Q: What surface does this minibinder cover? The target is a bacterial CMP/dCMP-type deaminase domain-containing protein.

Target sequence: MSLAEDERFMRRAIALSRQAGLIDCTGGPFGCVITRNGEIIAEGFNQVLTERDPTWHAEIAAIRQACQHLQTVDLSGCTLYTSAEPCPMCAAAVYWAKLERLVFATRCSDTAAYAEFDDSTIYAEIQKPARDRTIPHQELLRSEAQIVWQDYQQQRDRTPN

Starting binder, 63 residues: YRLTRVERLERRLRMLRSMLANAEESAGPYAPAWIRRLRRKIRRVERELAAARAAGDNERVSR

The two are predicted to dock like this:
């Protein structure tokens, strides 16, 4: 992928961010484009407001659309262009989808400077041991839940591939 | 935040229509299957909006 092609796709992600946050007001100013073999195969934008869903970020929307469009959970060979450095949720989603490359424009520090939230605090939280996090964590009924995993493993062994 | 279902669908539809117009008019390479999917999404939202409008004069009930 040439630098000129990367810039073109990032400009599209930025245009989507303006559209979503400032013009149509579906959520915050975040836009995302997924490409394969030099073509746009999906676009996403923040829809947190219109979907009433705090997880409907541009990257999540684009990944969902690409997977539904391609009928797969595997986006290997694809590049994701996003207007802002992903939050921890979206960064993990990129790995789950097996995206080959991530390109972003603004940094998390820019989001913090221009908006009232800072993703760096979430990155810091999830790196802590569970006992030190501000949201209390508790383990409960581990043995009962393990039975479901044991049955799942046995079922997969009987139906390989 | 207190957008009605009609207002949410209207905002979503404007965004989708803008995306389709861009894809059809720009030199940027778009996969044809993505353009077809945009058209299907627009038709689905149009149906939902029509249904919401037909049902919907009272859907601003707060809760």
């Amino acid at each position: 992928m040439s630098l000129a092609e990367d810039e073109r796709f990032m400009r599209r992600a930025i245009a989507l961010s303006r559209q979503a946050g400032l013009i149509d007001c579906t959520g915050g100013p975040f836009g995302c484009v997924i490409t394969r073999n030099g073509e746009i195969i999906a676009e996403g934008f923040n829809q947190v407001l219109t979907e009433r869903d705090p997880t409907w970020h541009a990257e999540i929307a684009a990944i969902r659309q690409a997977c539904q469009h391609l009928q797969t959970v595997d986006l290997s060979g694809c590049t994701l262009y996003t207007s802002a450095e992903p939050c921890p949720m979206c960064a993990a989603a990129v790995y789950w989808a097996k995206l080959e490359r991530l390109v972003f424009a603004t940094r998390c520090s820019d989001t913090a400077a221009y908006a009232e939230f800072d993703d760096s605090t979430i990155y810091a939280e999830i790196q802590k041991p569970a006992r030190d996090r501000t949201i209390p964590h508790q383990e409960l009924l581990r043995s009962e839940a393990q039975i479901v995993w044991q049955d799942y493993q046995q079922q997969r062994d009987r139906t390989p591939n | 935040y207190r957008l009605t279902r009609v207002e949410r669908l209207e905002r979503r539809l404007r965004m989708l229509r803008s995306m389709l117009a861009n894809a059809e008019e720009s030199a940027g390479p778009y996969a044809p299957a993505w353009i077809r999917r945009l058209r299907r999404k627009i038709r689905r939202v149009e149906r939902e909006l029509a249904a919401a409008r037909a049902a919907g004069d009272n859907e601003r009930v707060s809760r």

A: Its two helices and their connecting loop cover a patch of target helices, loops and a strand running from Glu39 to Phe45. All structures and outcomes here are computed, not measured.

Q: Each candidate faces the incumbent, the best design so far. What does the binder mutation Tyr30→Arg do?

A: Tyr30, in the connecting loop, hydrogen-bonds to target Arg12 and Glu43 and rests against Ile40 and Glu43. The predicted effect is strongly negative, and no reliable binding arrangement emerges. Arginine probably sacrifices the ring's packing while bringing positive charge near target Arg12.

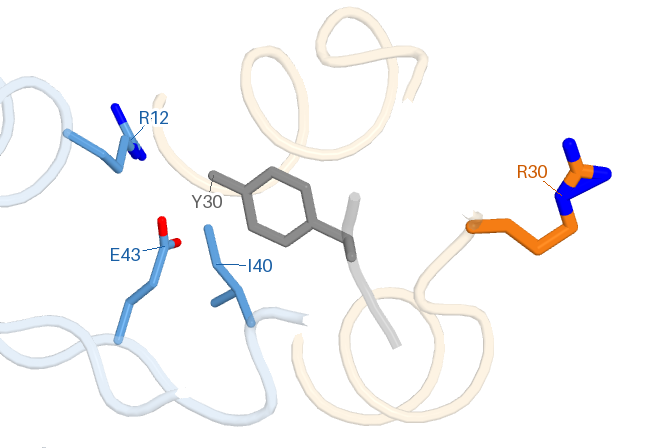
Tyr30→Arg overlaid on the earlier pose, with the old side chain gray, the new one orange and target Arg12, Ile40 and Glu43 blue. Throughout, dashed lines are the polar contacts of just the one model drawn; the discussion ignores those that don't recur across predictions.

Q: What about Trp34→Val, in the binder's second helix?

A: Trp34 lies across target Ile41, Ala42, Glu43 and Gln65. This candidate underperforms badly in silico and cannot be placed with confidence. Valine is probably too small to span that surface.

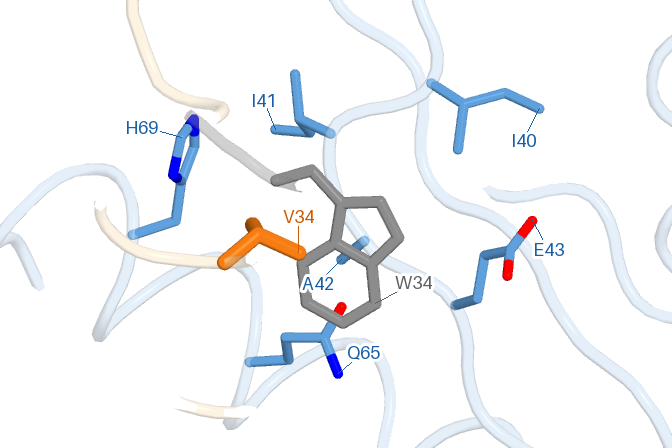
Trp34→Val with target Ile41, Ala42, Glu43 and Gln65.

Q: And Arg12→Tyr, in the binder's first helix?

A: Binder Arg12 forms a salt bridge with target Glu51. The mutation has a large negative predicted effect, leaving the complex uncertain. A likely cause is that neutral, bulky tyrosine cannot replace the charge pairing.

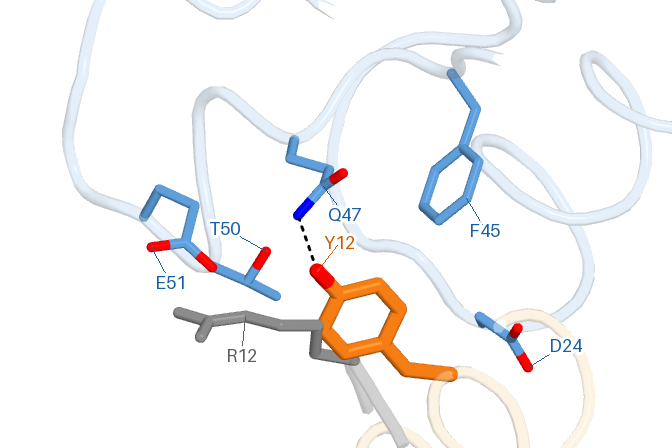
Binder Arg12→Tyr with target Asp24, Phe45, Gln47, Thr50 and Glu51.

Q: How does Pro29→Arg fare?

A: Pro29 ends the first helix, touching target Glu39 and sharing a backbone hydrogen bond with Ile40. The candidate outperforms the start in silico and becomes the incumbent. Arg29 keeps the backbone bond but sits near the like-charged target Arg8, and binder Met19 loses contact with target Glu43. These contacts don't explain the gain, though removing proline may relax the backbone.

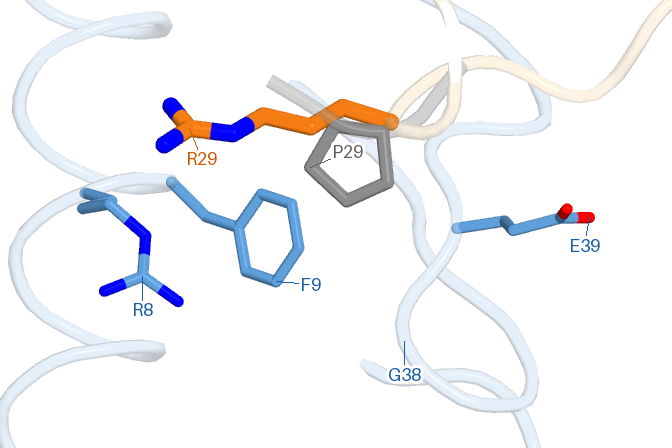
Pro29→Arg with target Arg8, Phe9, Gly38 and Glu39.

Q: What happens with Ala31→Gly, in the connecting loop?

A: Ala31 pairs its backbone with that of target Ile40 and nestles against Ile41. The predicted effect is negative. Glycine gives up both contacts for a backbone hydrogen bond to target Glu39, perhaps because losing the methyl group loosens the loop.

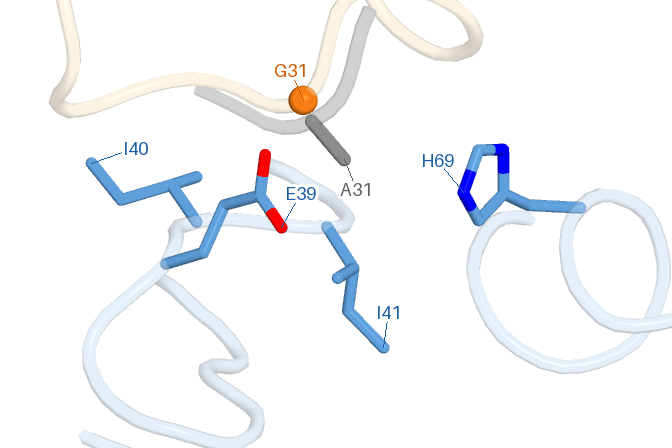
Ala31→Gly with target Glu39, Ile40, Ile41 and His69.

Q: And binder Arg8→Gln?

A: This first-helix arginine hydrogen-bonds to the backbone of target Thr50 and lies against Thr50 and Arg52, despite the latter's matching charge. Glutamine underperforms in silico. Only the packing against Thr50 remains, suggesting that arginine's reach and hydrogen bond outweigh any repulsion.

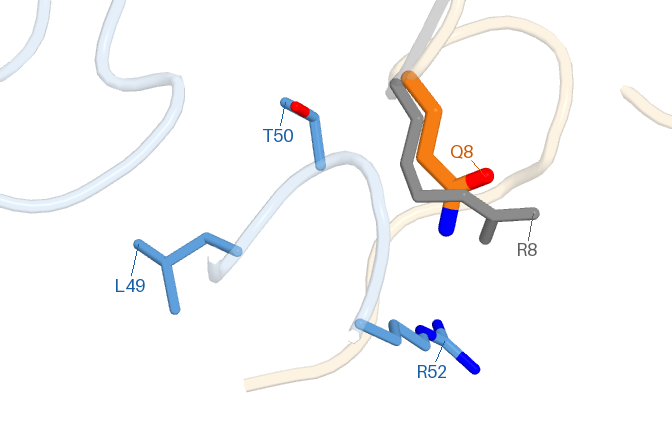
Binder Arg8→Gln with target Leu49, Thr50 and Arg52.

Q: What does Tyr30→Phe do?

A: It removes the hydroxyl from the loop tyrosine, which hydrogen-bonds to target Arg12 and Glu43. Here the predicted effect is negative. The ring still meets target Ile40 and Glu43, and binder Met19 regains its Glu43 contact, but the hydrogen bonds disappear, which probably accounts for the loss.

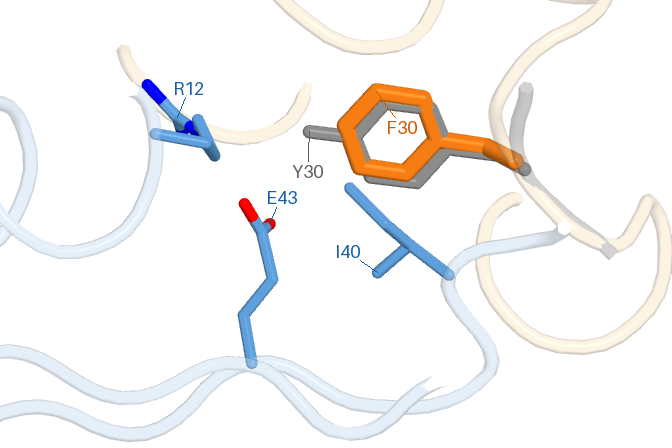
Tyr30→Phe with target Arg12, Ile40 and Glu43.

Q: How about Ala31→Asn?

A: Alanine supplies backbone pairing with target Ile40 and a nonpolar contact with Ile41. The candidate underperforms the incumbent in silico. Asparagine keeps the pairing and hydrogen-bonds to target Glu39, but leaves Ile41. Elsewhere, binder Ser18 meets target Gln19, and binder Trp34 trades packing against target Gln65 for a hydrogen bond. As with glycine, a polar link to Glu39 seems a poor substitute for the fit against Ile41.

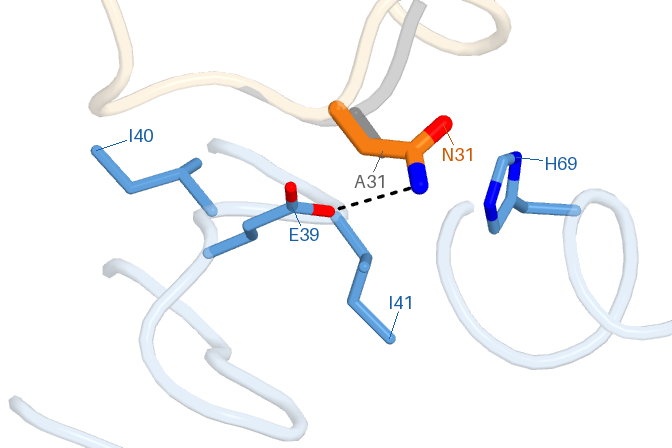
Ala31→Asn with target Glu39, Ile40, Ile41 and His69.

Q: And Trp34→Arg?

A: The tryptophan bridges the target strand at Ile41 through Glu43 and the helix carrying Gln65. The predicted effect is sharply negative, with no dependable model of the complex. Arginine is long, so taken with valine, this suggests the site needs a broad, mostly nonpolar ring.

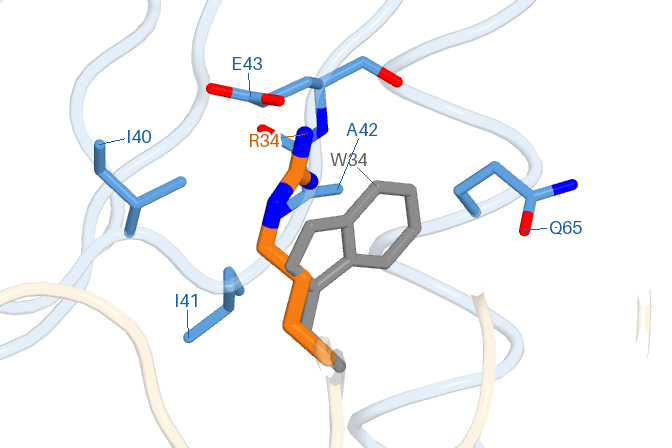
Trp34→Arg overlaid on the earlier pose, with target Ile41, Ala42, Glu43 and Gln65.

Q: What comes of Ala33→Ser?

A: Ala33, in the second helix, only grazes target His69. The predicted effect is about neutral, so the incumbent stays. Serine adds a hydrogen bond to His69, which may do little more than replace bonds to water.

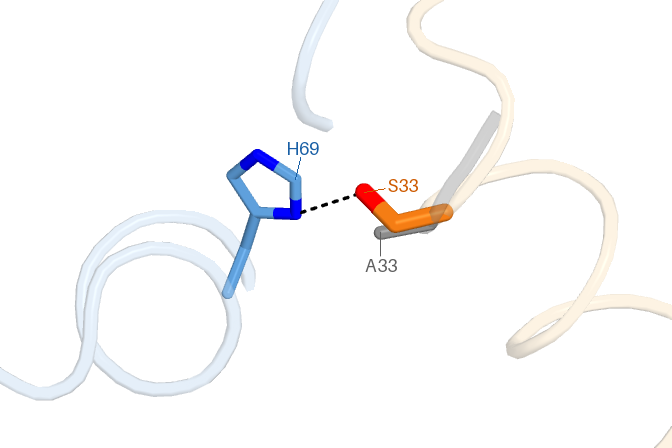
Ala33→Ser with target His69.

Q: What about Met19→Lys, in the first helix?

A: Met19 sits against target Leu16 and Phe45. Lysine underperforms by a wide margin in silico, and the binder's placement becomes uncertain. Burying a charge against these nonpolar side chains is probably costly.

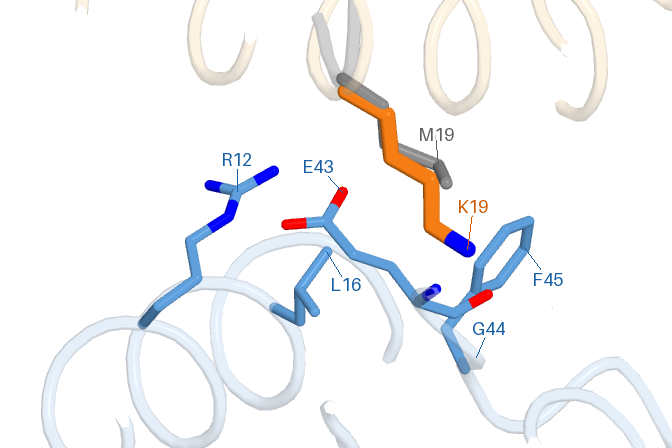
Met19→Lys overlaid on the earlier pose, with target Arg12, Leu16, Glu43 and Phe45.

Q: How does Arg29→Lys compare?

A: Arg29 bonds through its backbone to target Ile40 and lies near target Arg8. The swap has a negative predicted effect. Lysine keeps both features, but binder Asn22 loses a hydrogen bond to target Arg12. That may contribute, though the contacts at position 29 itself don't explain the difference.

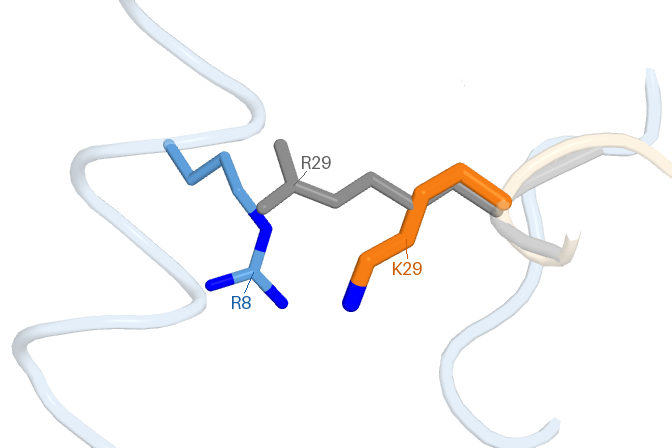
Arg29→Lys with target Arg8.

Q: And Arg11→Met?

A: From the first helix, Arg11 hydrogen-bonds to the backbone of target Cys25 and leans on Cys25 and Thr50. In silico, this candidate underperforms severely. Methionine touches both residues and adds target Thr26, but cannot donate the hydrogen bond, which appears to matter more than extra packing.

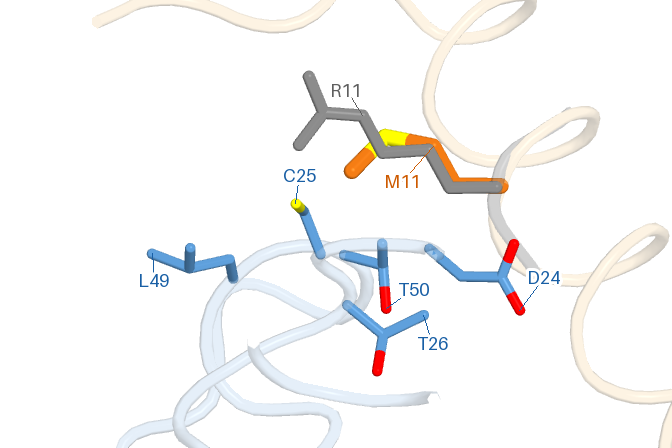
Arg11→Met with target Asp24, Cys25, Thr26, Leu49 and Thr50.

Q: What does binder Arg8→Tyr do?

A: The arginine runs alongside target Arg52 and bonds to the Thr50 backbone. The predicted effect is large and negative, with no trustworthy bound arrangement. A rigid ring probably cannot reproduce that bond, and may be harder to accommodate than flexible glutamine.

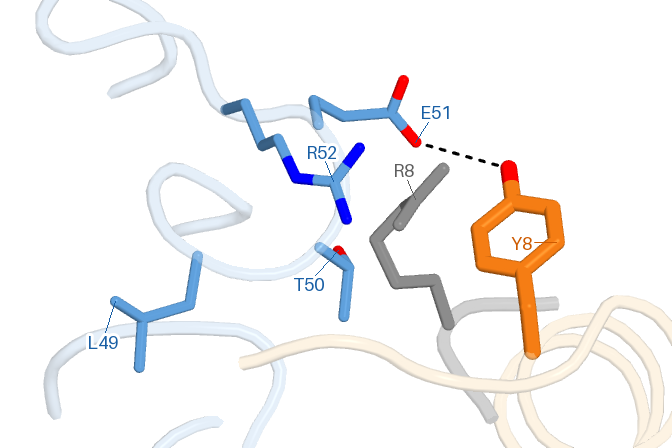
Binder Arg8→Tyr with target Leu49, Thr50, Glu51 and Arg52.

Q: How about Arg37→Phe, in the second helix?

A: Arg37 hydrogen-bonds to target Gln65 and Gln68 and rests on Gln68. The predicted effect is positive, so Phe37 joins Arg29 in the incumbent. The ring lies against target Gln65 and His69, and binder Trp34 now reaches His69 too, although binder Met15 loses a backbone hydrogen bond to target Asp24. Neighboring aromatic rings may cover this target helix more profitably than polar links that compete with water.

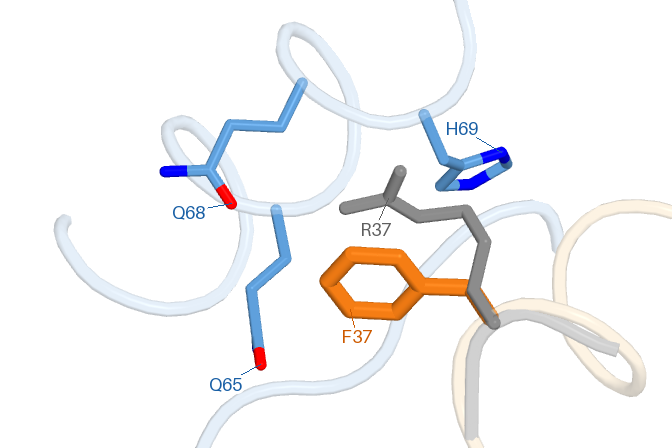
Arg37→Phe with target Gln65, Gln68 and His69.

Q: And binder Arg12→Lys?

A: The arginine pairs with the negative charge of target Glu51. Lysine outperforms it in silico and is carried forward with Arg29 and Phe37. The salt bridge persists. Together with the tyrosine result, this suggests that positive charge matters here, but the contacts don't show why lysine is preferred.

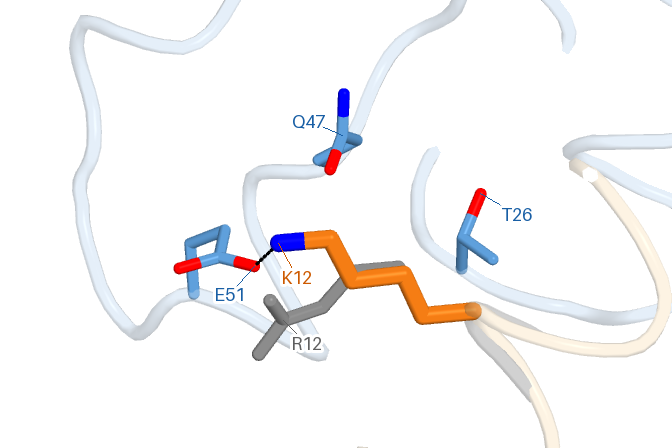
Binder Arg12→Lys with target Thr26, Gln47 and Glu51.

Q: What happens with Tyr30→Asn?

A: Tyr30 sets its ring against target Ile40 and Glu43 while hydrogen-bonding to target Arg12 and Glu43. The candidate greatly underperforms in silico. Asparagine merely brushes Ile40, and binder Lys41 loses its hydrogen bond to target Gln65. Though polar, asparagine seems too short to do either of tyrosine's jobs.

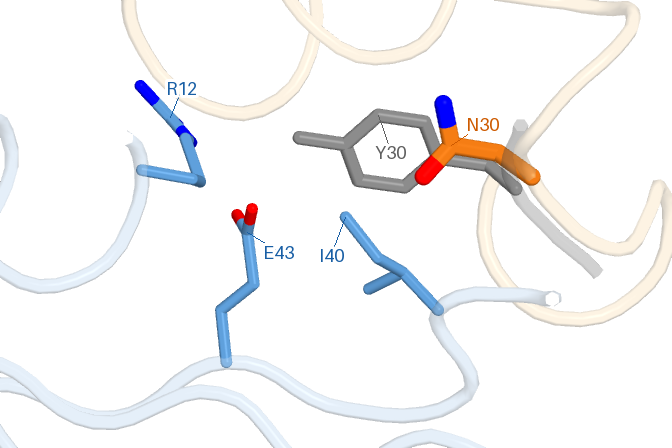
Tyr30→Asn with target Arg12, Ile40 and Glu43.

Q: Which candidate ranks highest overall?

A: The one carrying Arg12→Lys/Pro29→Arg/Arg37→Phe. It far outperforms the start in silico, and its interface is predicted with confidence.

Final sequence: YRLTRVERLERKLRMLRSMLANAEESAGRYAPAWIRFLRRKIRRVERELAAARAAGDNERVSR

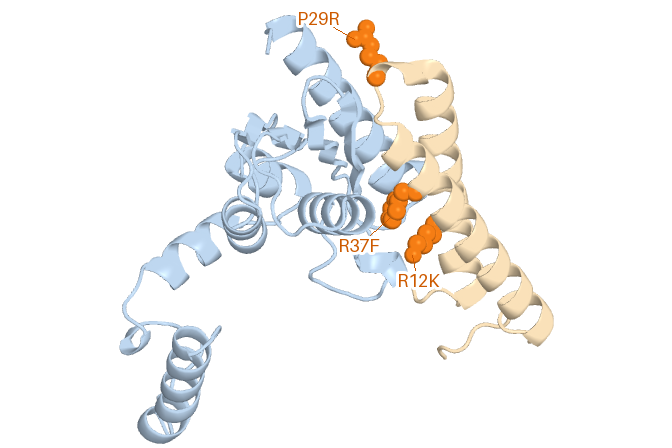
The whole final complex, with the target pale blue, the binder pale orange and the side chains of Arg12→Lys/Pro29→Arg/Arg37→Phe as orange spheres.

Q: So what does this target want from a binder?

A: Along the first helix, the predictions favor arginines at binder positions 8 and 11, reaching the target backbone at Thr50 and Cys25, and a positive charge, preferably lysine, at 12 opposite target Glu51. They favor nonpolar Met19 against target Leu16 and Phe45. Binder Met15 shares that patch and binder Arg14 pairs with target Asp24, though no candidate tests either.

Around the connecting loop, they favor backbone pairing with target Ile40, with arginine at binder position 29 and alanine at 31. Position 30 does best with tyrosine, whose ring and hydroxyl both appear to count. On the second helix, they favor aromatics: Trp34 across the target strand and Phe37 against target Gln65 and His69.

The predictions argue against putting a charge at binder position 19, removing the rings at 30 or 34, or replacing the basic side chains at 8, 11 and 12 with neutral ones. Nor do they reward a new hydrogen bond for its own sake: those made from positions 31 and 33 bring no predicted gain.